# A nanobody against a Rhodospirillaceae TetR family regulator

The starting design was a 115-residue nanobody set against helices and an adjoining loop of its target, a TetR family transcriptional regulator from a Rhodospirillaceae bacterium. All structures and binding effects here were computed, not measured in a laboratory.

Target: MSEKQRNKAESPNRKIILIDTTLSLAGELGWPSVTLQLIGKTANVPLSEVSAIFSSKWDILEAFRERTDLLLTAGKSANLSGQSAKDRLFDILMARIEIIEPWKAGIGSIARHAVAQPITGIRLFTSLNKSMECMIEHVNAKIQGPGKLIQSRGLTLIYLLVLRRWIGDHSSDLGPTMAELNERLISADQLISRICGWRKYQA

Starting nanobody: QVQLQESGGGLVQPGGSLRLSCAASGSSFSRNWFGWYRQPPGKQREWVATITVLGFTRYADSVKGRFAISRDNAKNTVYLQMNDLKPEDTAVYYCNARYPPSSSWGQGTQVTVSS

Here is the predicted structure of the unmutated complex.
């Protein structure tokens, strides 16, 4: 496709710019200071066009979440034969963190706001739980037994704790973040084994 | 454990290209995250690129757009394609394999960029 056809054809290109601008502004100014007016001004997009695409900055954040999940699941096989469900979840959640790494400062600001505002925290937890359901399904990691009903919520909590570590992780290889995720997933796996009672989980 | 051996280093002129290879032996190649690191003369080892099990990549700002990491699970090999090389890219390049909690390093391959 020609550059002219790509530029002319798609509001998706406009959505990418608005999402990226929103996350950048959240990092620079803090999430409470971000408005659709400021996003439009910064992105050089008229407010009328911003409002036609997104009703609020929360809709932009939801679009960011959806874009992130699409990047993880598009064109990639979910079949990692020979790996445990714990390892598959580790792999996809660390890949998710790598994808969002460029917007760490913005995500940090949103996270701090969510801690201070319980209703915002519940909204973000509920939204992110959709992503965790998607990740579990994509890597074929649904558990059997009594833990099945809370699996996505437990994984959402683990992911949020790992994001907290990640926000403070200034290493280039994300070693501390990887260690945190691995330890949390091991602990959850051991707890599930004890609750289910199927195995001698303490060999 | 994964054992790693780098190859493909050498002397190249500025603006040139090299492709580094990292051959991995062991039964768990497909489970590992791989990275390339480099140690310039007299400096600390620095991260260059990462490739996940799922094939997602991330790069240090200094090499973005010039270097490309890839993996071939059938050949148990990781590659670093280095284009538009600069004297600042001169370093010993190390391959790293990570499968928490463990991590393995190769012995390194020298890349020298000089006129």
């Amino acid at each position: 496709m020609s550059e002219k056809q790509r530029n002319k054809a798609e509001s998706p290109n406009r959505k990418i710019i608005l999402i990226d601008t929103t996350l950048s502004l959240a990092g620079e100014l803090g999430w409470p200071s971000v408005t659709l007016q400021l996003i439009g001004k910064t992105a050089n997009v008229p407010l009328s066009e911003v409002s036609a695409i997104f009703s609020s900055k929360w809709d932009i954040l939801e679009a960011f979440r959806e874009r992130t999940d699409l990047l993880l699941t598009a064109g990639k096989s979910a079949n990692l034969s020979g790996q445990s469900a714990k390892d598959r979840l580790f792999d996809i959640l660390m890949a998710r963190i790598e994808i969002i790494e460029p917007w760490k400062a913005g995500i940090g600001s949103i996270a701090r706001h969510a801690v201070a505002q319980p209703i915002t925290g519940i909204r973000l937890f509920t939204s992110l739980n959709k992503s965790m359901e998607c990740m579990i399904e994509h890597v074929n990691a649904k558990i059997q037994g009594p833990g099945k009903l809370i699996q996505s919520r437990g994984l959402t909590l683990i992911y949020l704790l790992v994001l907290r570590r990640w926000i403070g992780d200034h290493s280039s290889d994300l070693g501390p973040t990887m260690a945190e995720l691995n330890e949390r997933l091991i602990s959850a796996d051991q707890l599930i084994s004890r609750i289910c009672g199927w195995r001698k989980y303490q060999a | 454990q994964v054992q790693l051996q780098e190859s493909g280093g050498g002397l190249v002129q500025p603006g040139g290209s090299l492709r580094l290879s990292c051959a991995a032996s062991g039964s768990s190649f497909s489970r590992n995250w791989f990275g390339w690191y480099r140690q310039p003369p007299g400096k600390q080892r620095e991260w260059v690129a990462t490739i996940t099990v799922l094939g997602f990549t991330r790069y240090a700002d200094s090499v973005k757009g010039r270097f490309a990491i890839s993996r071939d699970n059938a050949k148990n090999t990781v590659y670093l394609q280095m284009n538009d090389l600069k004297p600042e890219d001169t370093a010993v390049y190390y391959c790293n394999a990570r499968y928490p909690p463990s991590s393995s390093w190769g012995q390194g391959t020298q890349v020298t960029v000089s006129s």

Numbering is sequential along each chain, with no antibody scheme. The binder's CDR2 lay across target A95 and I99, while W33 in CDR1 rested on target M94, A95, E98 and M178. CDR3 reached target D87, F90, D173 and N182. Each mutant was built on the best design so far, the baseline, and compared with it.

## CDR3 and the flank of CDR2

P101I replaced a CDR3 proline that had no steady target contact. With it introduced, the predicted verdict for binding was essentially no change, and proline stayed. Isoleucine found no lasting partner either, although binder R31 gained a salt bridge to target D87.

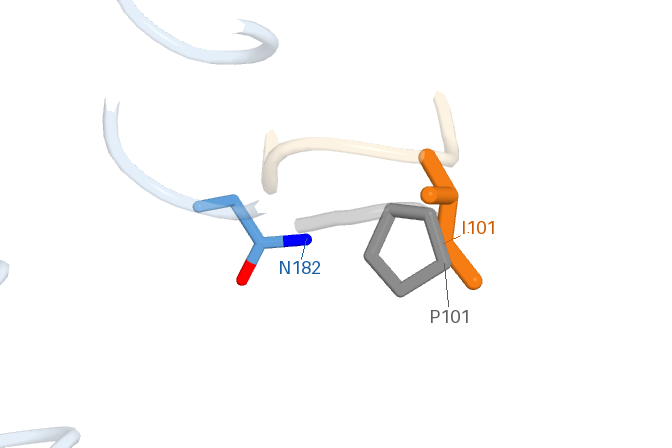
P101I near target N182, with the old side chain gray, the new one orange and the target blue. Throughout, dashed lines are the polar contacts of just the one model drawn; some don't hold up in repeat predictions, and the text doesn't count them.

R58G+Y99R changed an arginine that lay against target E98 and E101, salt-bridging the former, and a tyrosine hydrogen-bonded to target D87. This mutant was predicted to bind less tightly than the baseline. It could not be placed reliably, and neither substitution could be blamed alone.

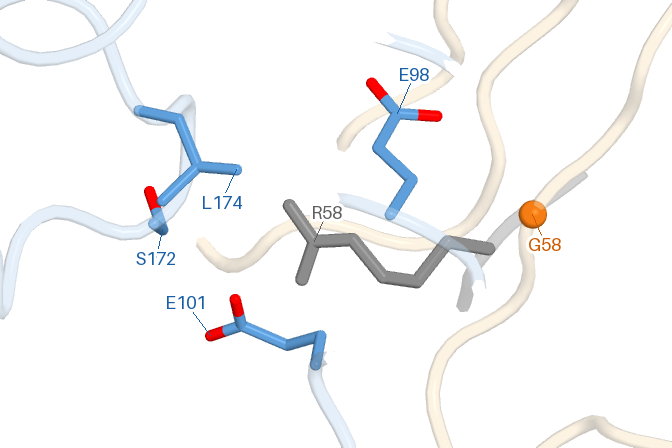
R58G beside target E98, E101, S172 and L174.

F56L+P100K altered a phenylalanine touching target L71, L72, K76, A95 and I99, and a proline touching target F90, M178 and N182. The pair was expected to strengthen the complex and became the baseline. Leucine kept only target I99, while lysine retained target F90 and N182 and salt-bridged target D87, despite the target's positive K86 nearby. That bridge plausibly helped, though this mutant could not separate the two effects.

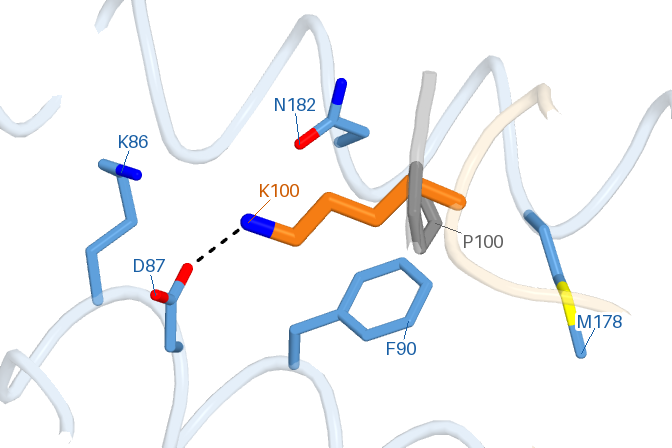
P100K among target K86, D87, F90, M178 and N182.

Y99F+K100P took the hydroxyl from a tyrosine now just grazing target D87 and returned the bridging lysine to proline. In terms of predicted binding, the result was far inferior to the baseline. No dependable pose emerged, so loss of the charge pair was only a possible cause.

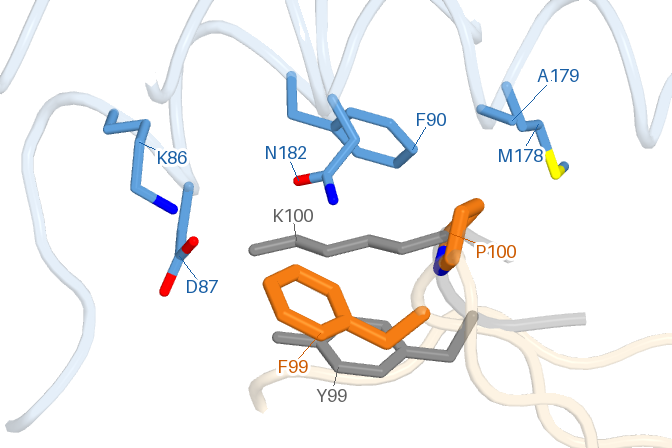
Y99F+K100P with target K86, D87, F90, M178, A179 and N182.

P101E put an acid where proline brushed target N182. The computed verdict was about the same binding, so the baseline stood. Glutamate hydrogen-bonded to target N182 but approached the like charge of target E183, and the two effects may have cancelled.

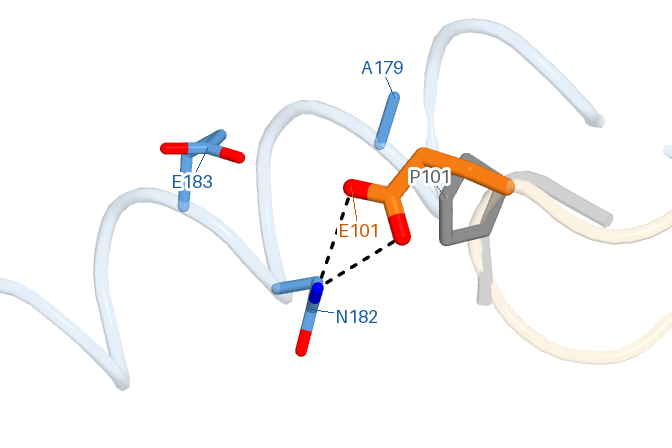
P101E near target A179, N182 and E183.

R58E reversed the charge of the arginine that bridged target E98 and leaned on target E101. The mutant was predicted to bind far less tightly. Glutamate scarcely reached target E101, and the bridge was gone, probably replaced by repulsion from this acidic patch.

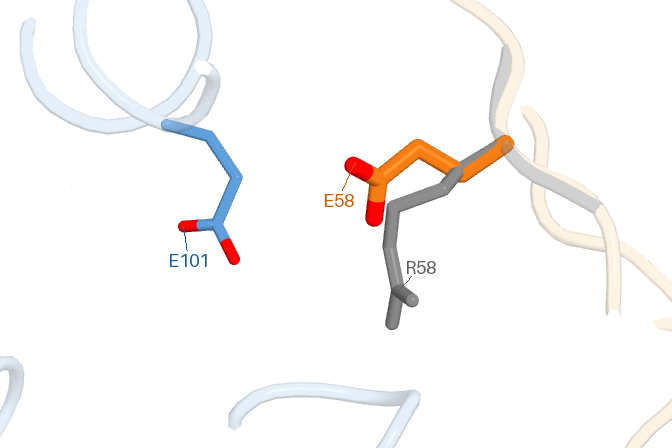
R58E near target E101, with the old binder superposed on the new pose.

## CDR1 and the CDR2 turn

V53T added a hydroxyl in place of a methyl on a valine with no persistent target contact. It was expected to weaken the complex and was dropped. Threonine settled against target D91, a new contact that did not explain the loss.

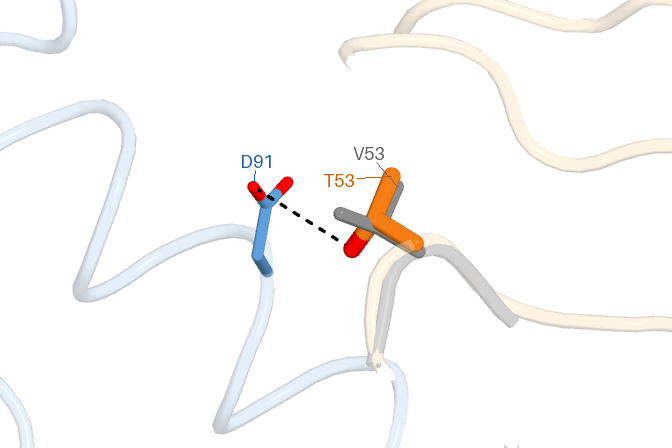
V53T beside target D91.

W33Y exchanged the CDR1 tryptophan, by then resting on target E98 and M178, for tyrosine. In modelled binding, this made the nanobody superior to the baseline, and it was kept. Tyrosine held both contacts, added target D173 and hydrogen-bonded to target E98, as did the backbone of binder V53. The smaller ring with its polar tip seemingly suited these acidic surroundings.

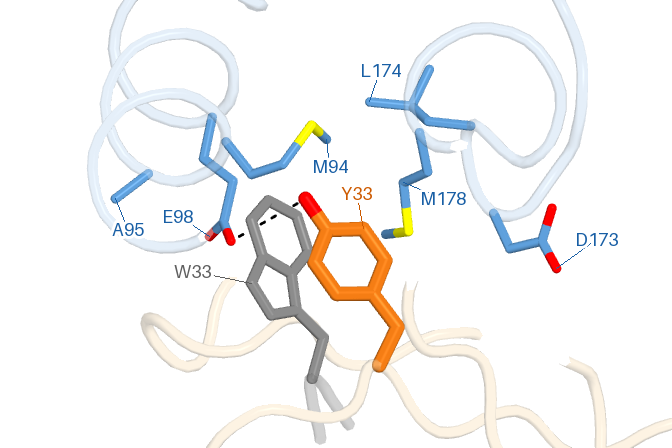
W33Y among target M94, A95, E98, D173, L174 and M178.

V53T was then made on this baseline, where the valine's backbone bonded to target E98. The predicted verdict was severe impairment. Threonine again met target D91, and the backbone bond vanished. Binder Y33 traded its bond to target E98 for one to the target's M94 backbone and left target D173, while binder T50 lost its bond to target S172. Gains at binder R31 and L56 did not compensate. Threonine may have favored a shifted, poorer seating.

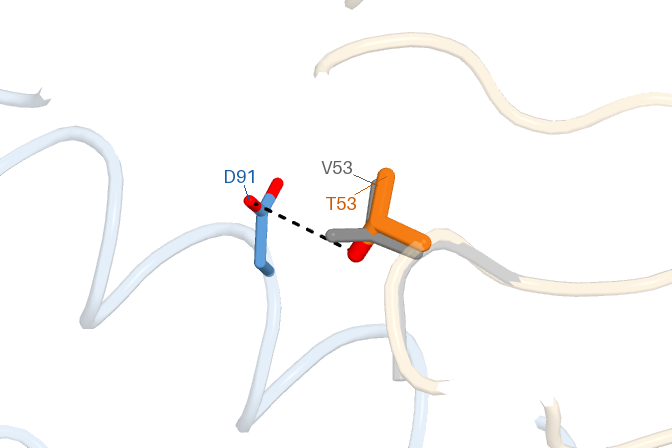
V53T near target D91, with the old binder superposed on the new pose.

L54D replaced a leucine that covered target A95, E98 and I99 and bonded to that glutamate through its backbone. The mutant was predicted to bind much less tightly. Its placement was uncertain, but a carboxylate would probably be costly against nonpolar side chains and beside another acid.

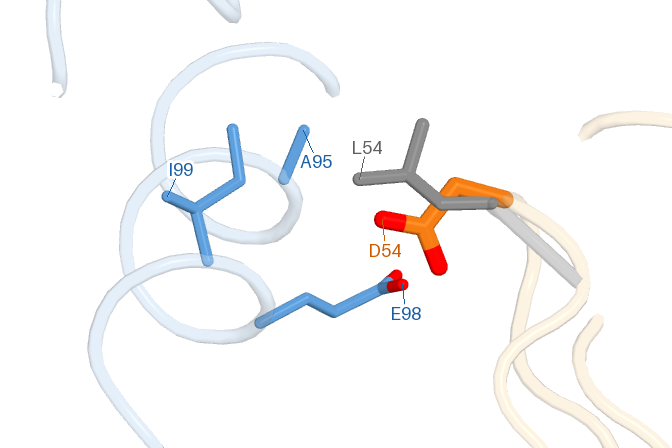
L54D laid onto the earlier design's pose, with target A95, E98 and I99.

T52A trimmed a threonine that both touched and hydrogen-bonded to target E98. It was expected to strengthen the complex and was carried forward. Alanine still touched that glutamate, and although binder Y33 let go of it, the backbones of binder G55 and L56 gained bonds to it. Binder L56 also reached target E101. The smaller side chain probably let the turn close around the carboxylate, cupping it with backbone amides.

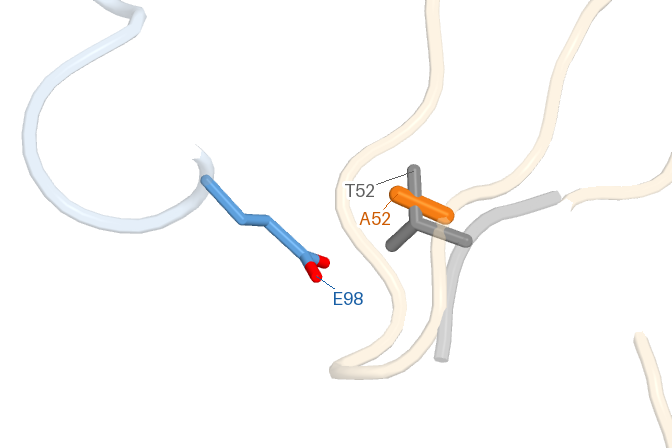
T52A beside target E98.

L54G+P101S removed the leucine side chain from target A95, E98 and I99 and changed the proline skimming target N182. For predicted binding, this left the nanobody far inferior to the baseline. Glycine kept its backbone bond to target E98 but none of the packing, binder V53 lost its own bond, and serine only grazed target A179. Given the earlier tolerance at binder position 101, the missing leucine was the likelier cause, though it was not isolated.

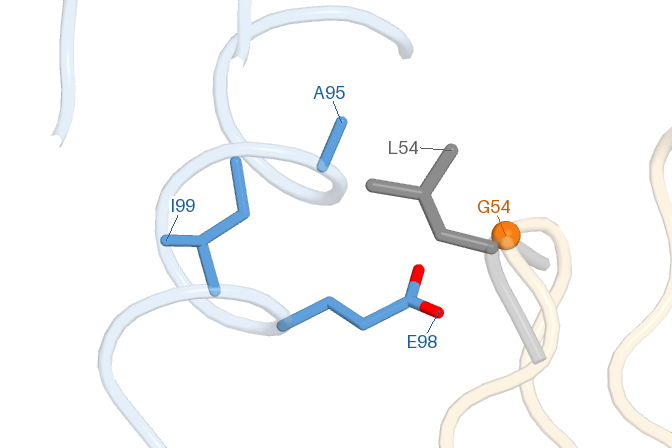
L54G with target A95, E98 and I99.

## Around the target's aspartates

Y99L replaced a tyrosine that now lay on target F90 and hydrogen-bonded to target D91. With it introduced, the computed verdict was a large impairment. Leucine made no stable contact, presumably lacking both the ring's reach and its hydroxyl.

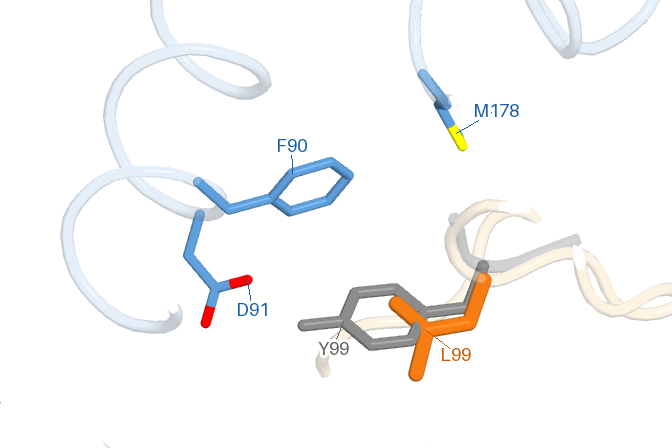
Y99L near target F90, D91 and M178.

R31L+L56D changed an arginine that touched target Q83 and salt-bridged target D91, and a leucine lying on target E98 and E101. This mutant was predicted to bind far less tightly. Binder L31 touched target D91 without a bridge, while binder D56 held target E98 but left target E101. Lost attraction and added repulsion could each have contributed.

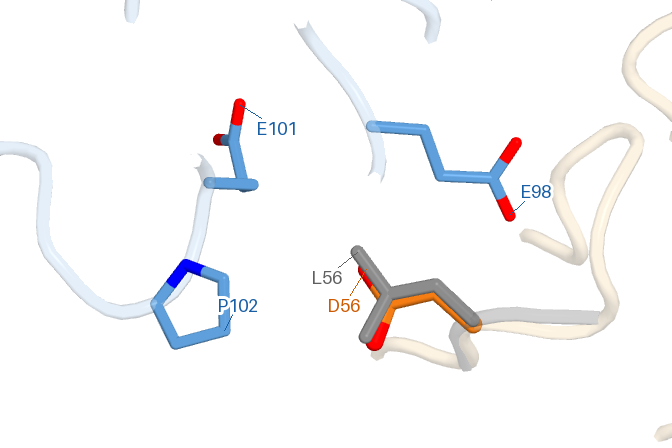
L56D beside target E98, E101 and P102.

K100P, by itself, removed the lysine that bridged target D87 and lay along target F90 and N182. It was expected to weaken the complex greatly. No convincing pose was found, but the result showed that this baseline depended on lysine, probably for its charge and reach, even though the starting design had accommodated proline.

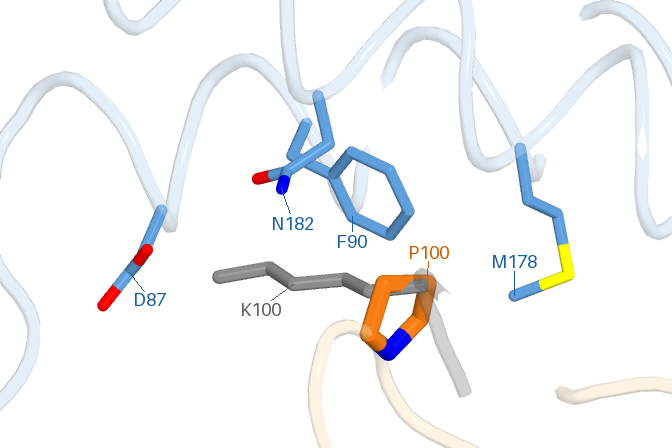
K100P with target D87, F90, M178 and N182.

R98E reversed an arginine that salt-bridged target D173 and rested on target G175 and M178. In modelled binding, it made the nanobody far inferior to the baseline. The mutant had no reliable placement, and setting two carboxylates face to face was the likely trouble.

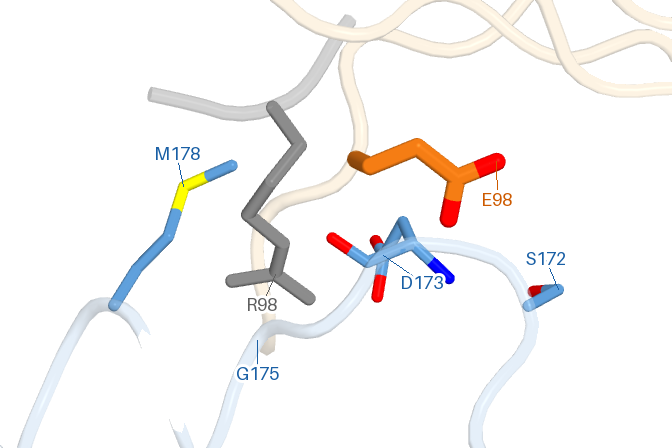
R98E laid onto the earlier design's pose, with target S172, D173, G175 and M178.

## The whole interface

The best design carried W33Y+T52A+F56L+P100K. It was predicted to bind far better than the start, with a confidently modelled interface.

Final nanobody: QVQLQESGGGLVQPGGSLRLSCAASGSSFSRNYFGWYRQPPGKQREWVATIAVLGLTRYADSVKGRFAISRDNAKNTVYLQMNDLKPEDTAVYYCNARYKPSSSWGQGTQVTVSS

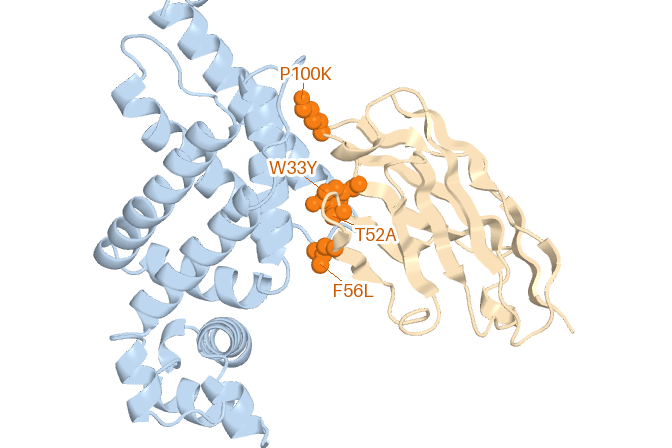
The final complex, target pale blue and binder pale orange, with side chains that differ from the start as orange spheres.

The predictions favored a binder that answered the target's acids with positive charge: R31 for target D91, R98 for target D173 and K100 for target D87. They also favored tyrosines, with binder Y99 spanning target F90 and D91, and binder Y33 against target D173, L174 and M178. Binder Y37, W47 and T50 held target S172 but were never varied.

Target E98 was best served by the backbone of binder residues 53 to 56, with a small alanine at 52, valine at 53 and leucine at 54 covering target A95 and I99. Binder position 101 tolerated both isoleucine and glutamate. The predictions argued against acids at binder positions 54, 58 and 98, and possibly 56, as well as threonine at 53, leucine at 99 and a return to proline at 100.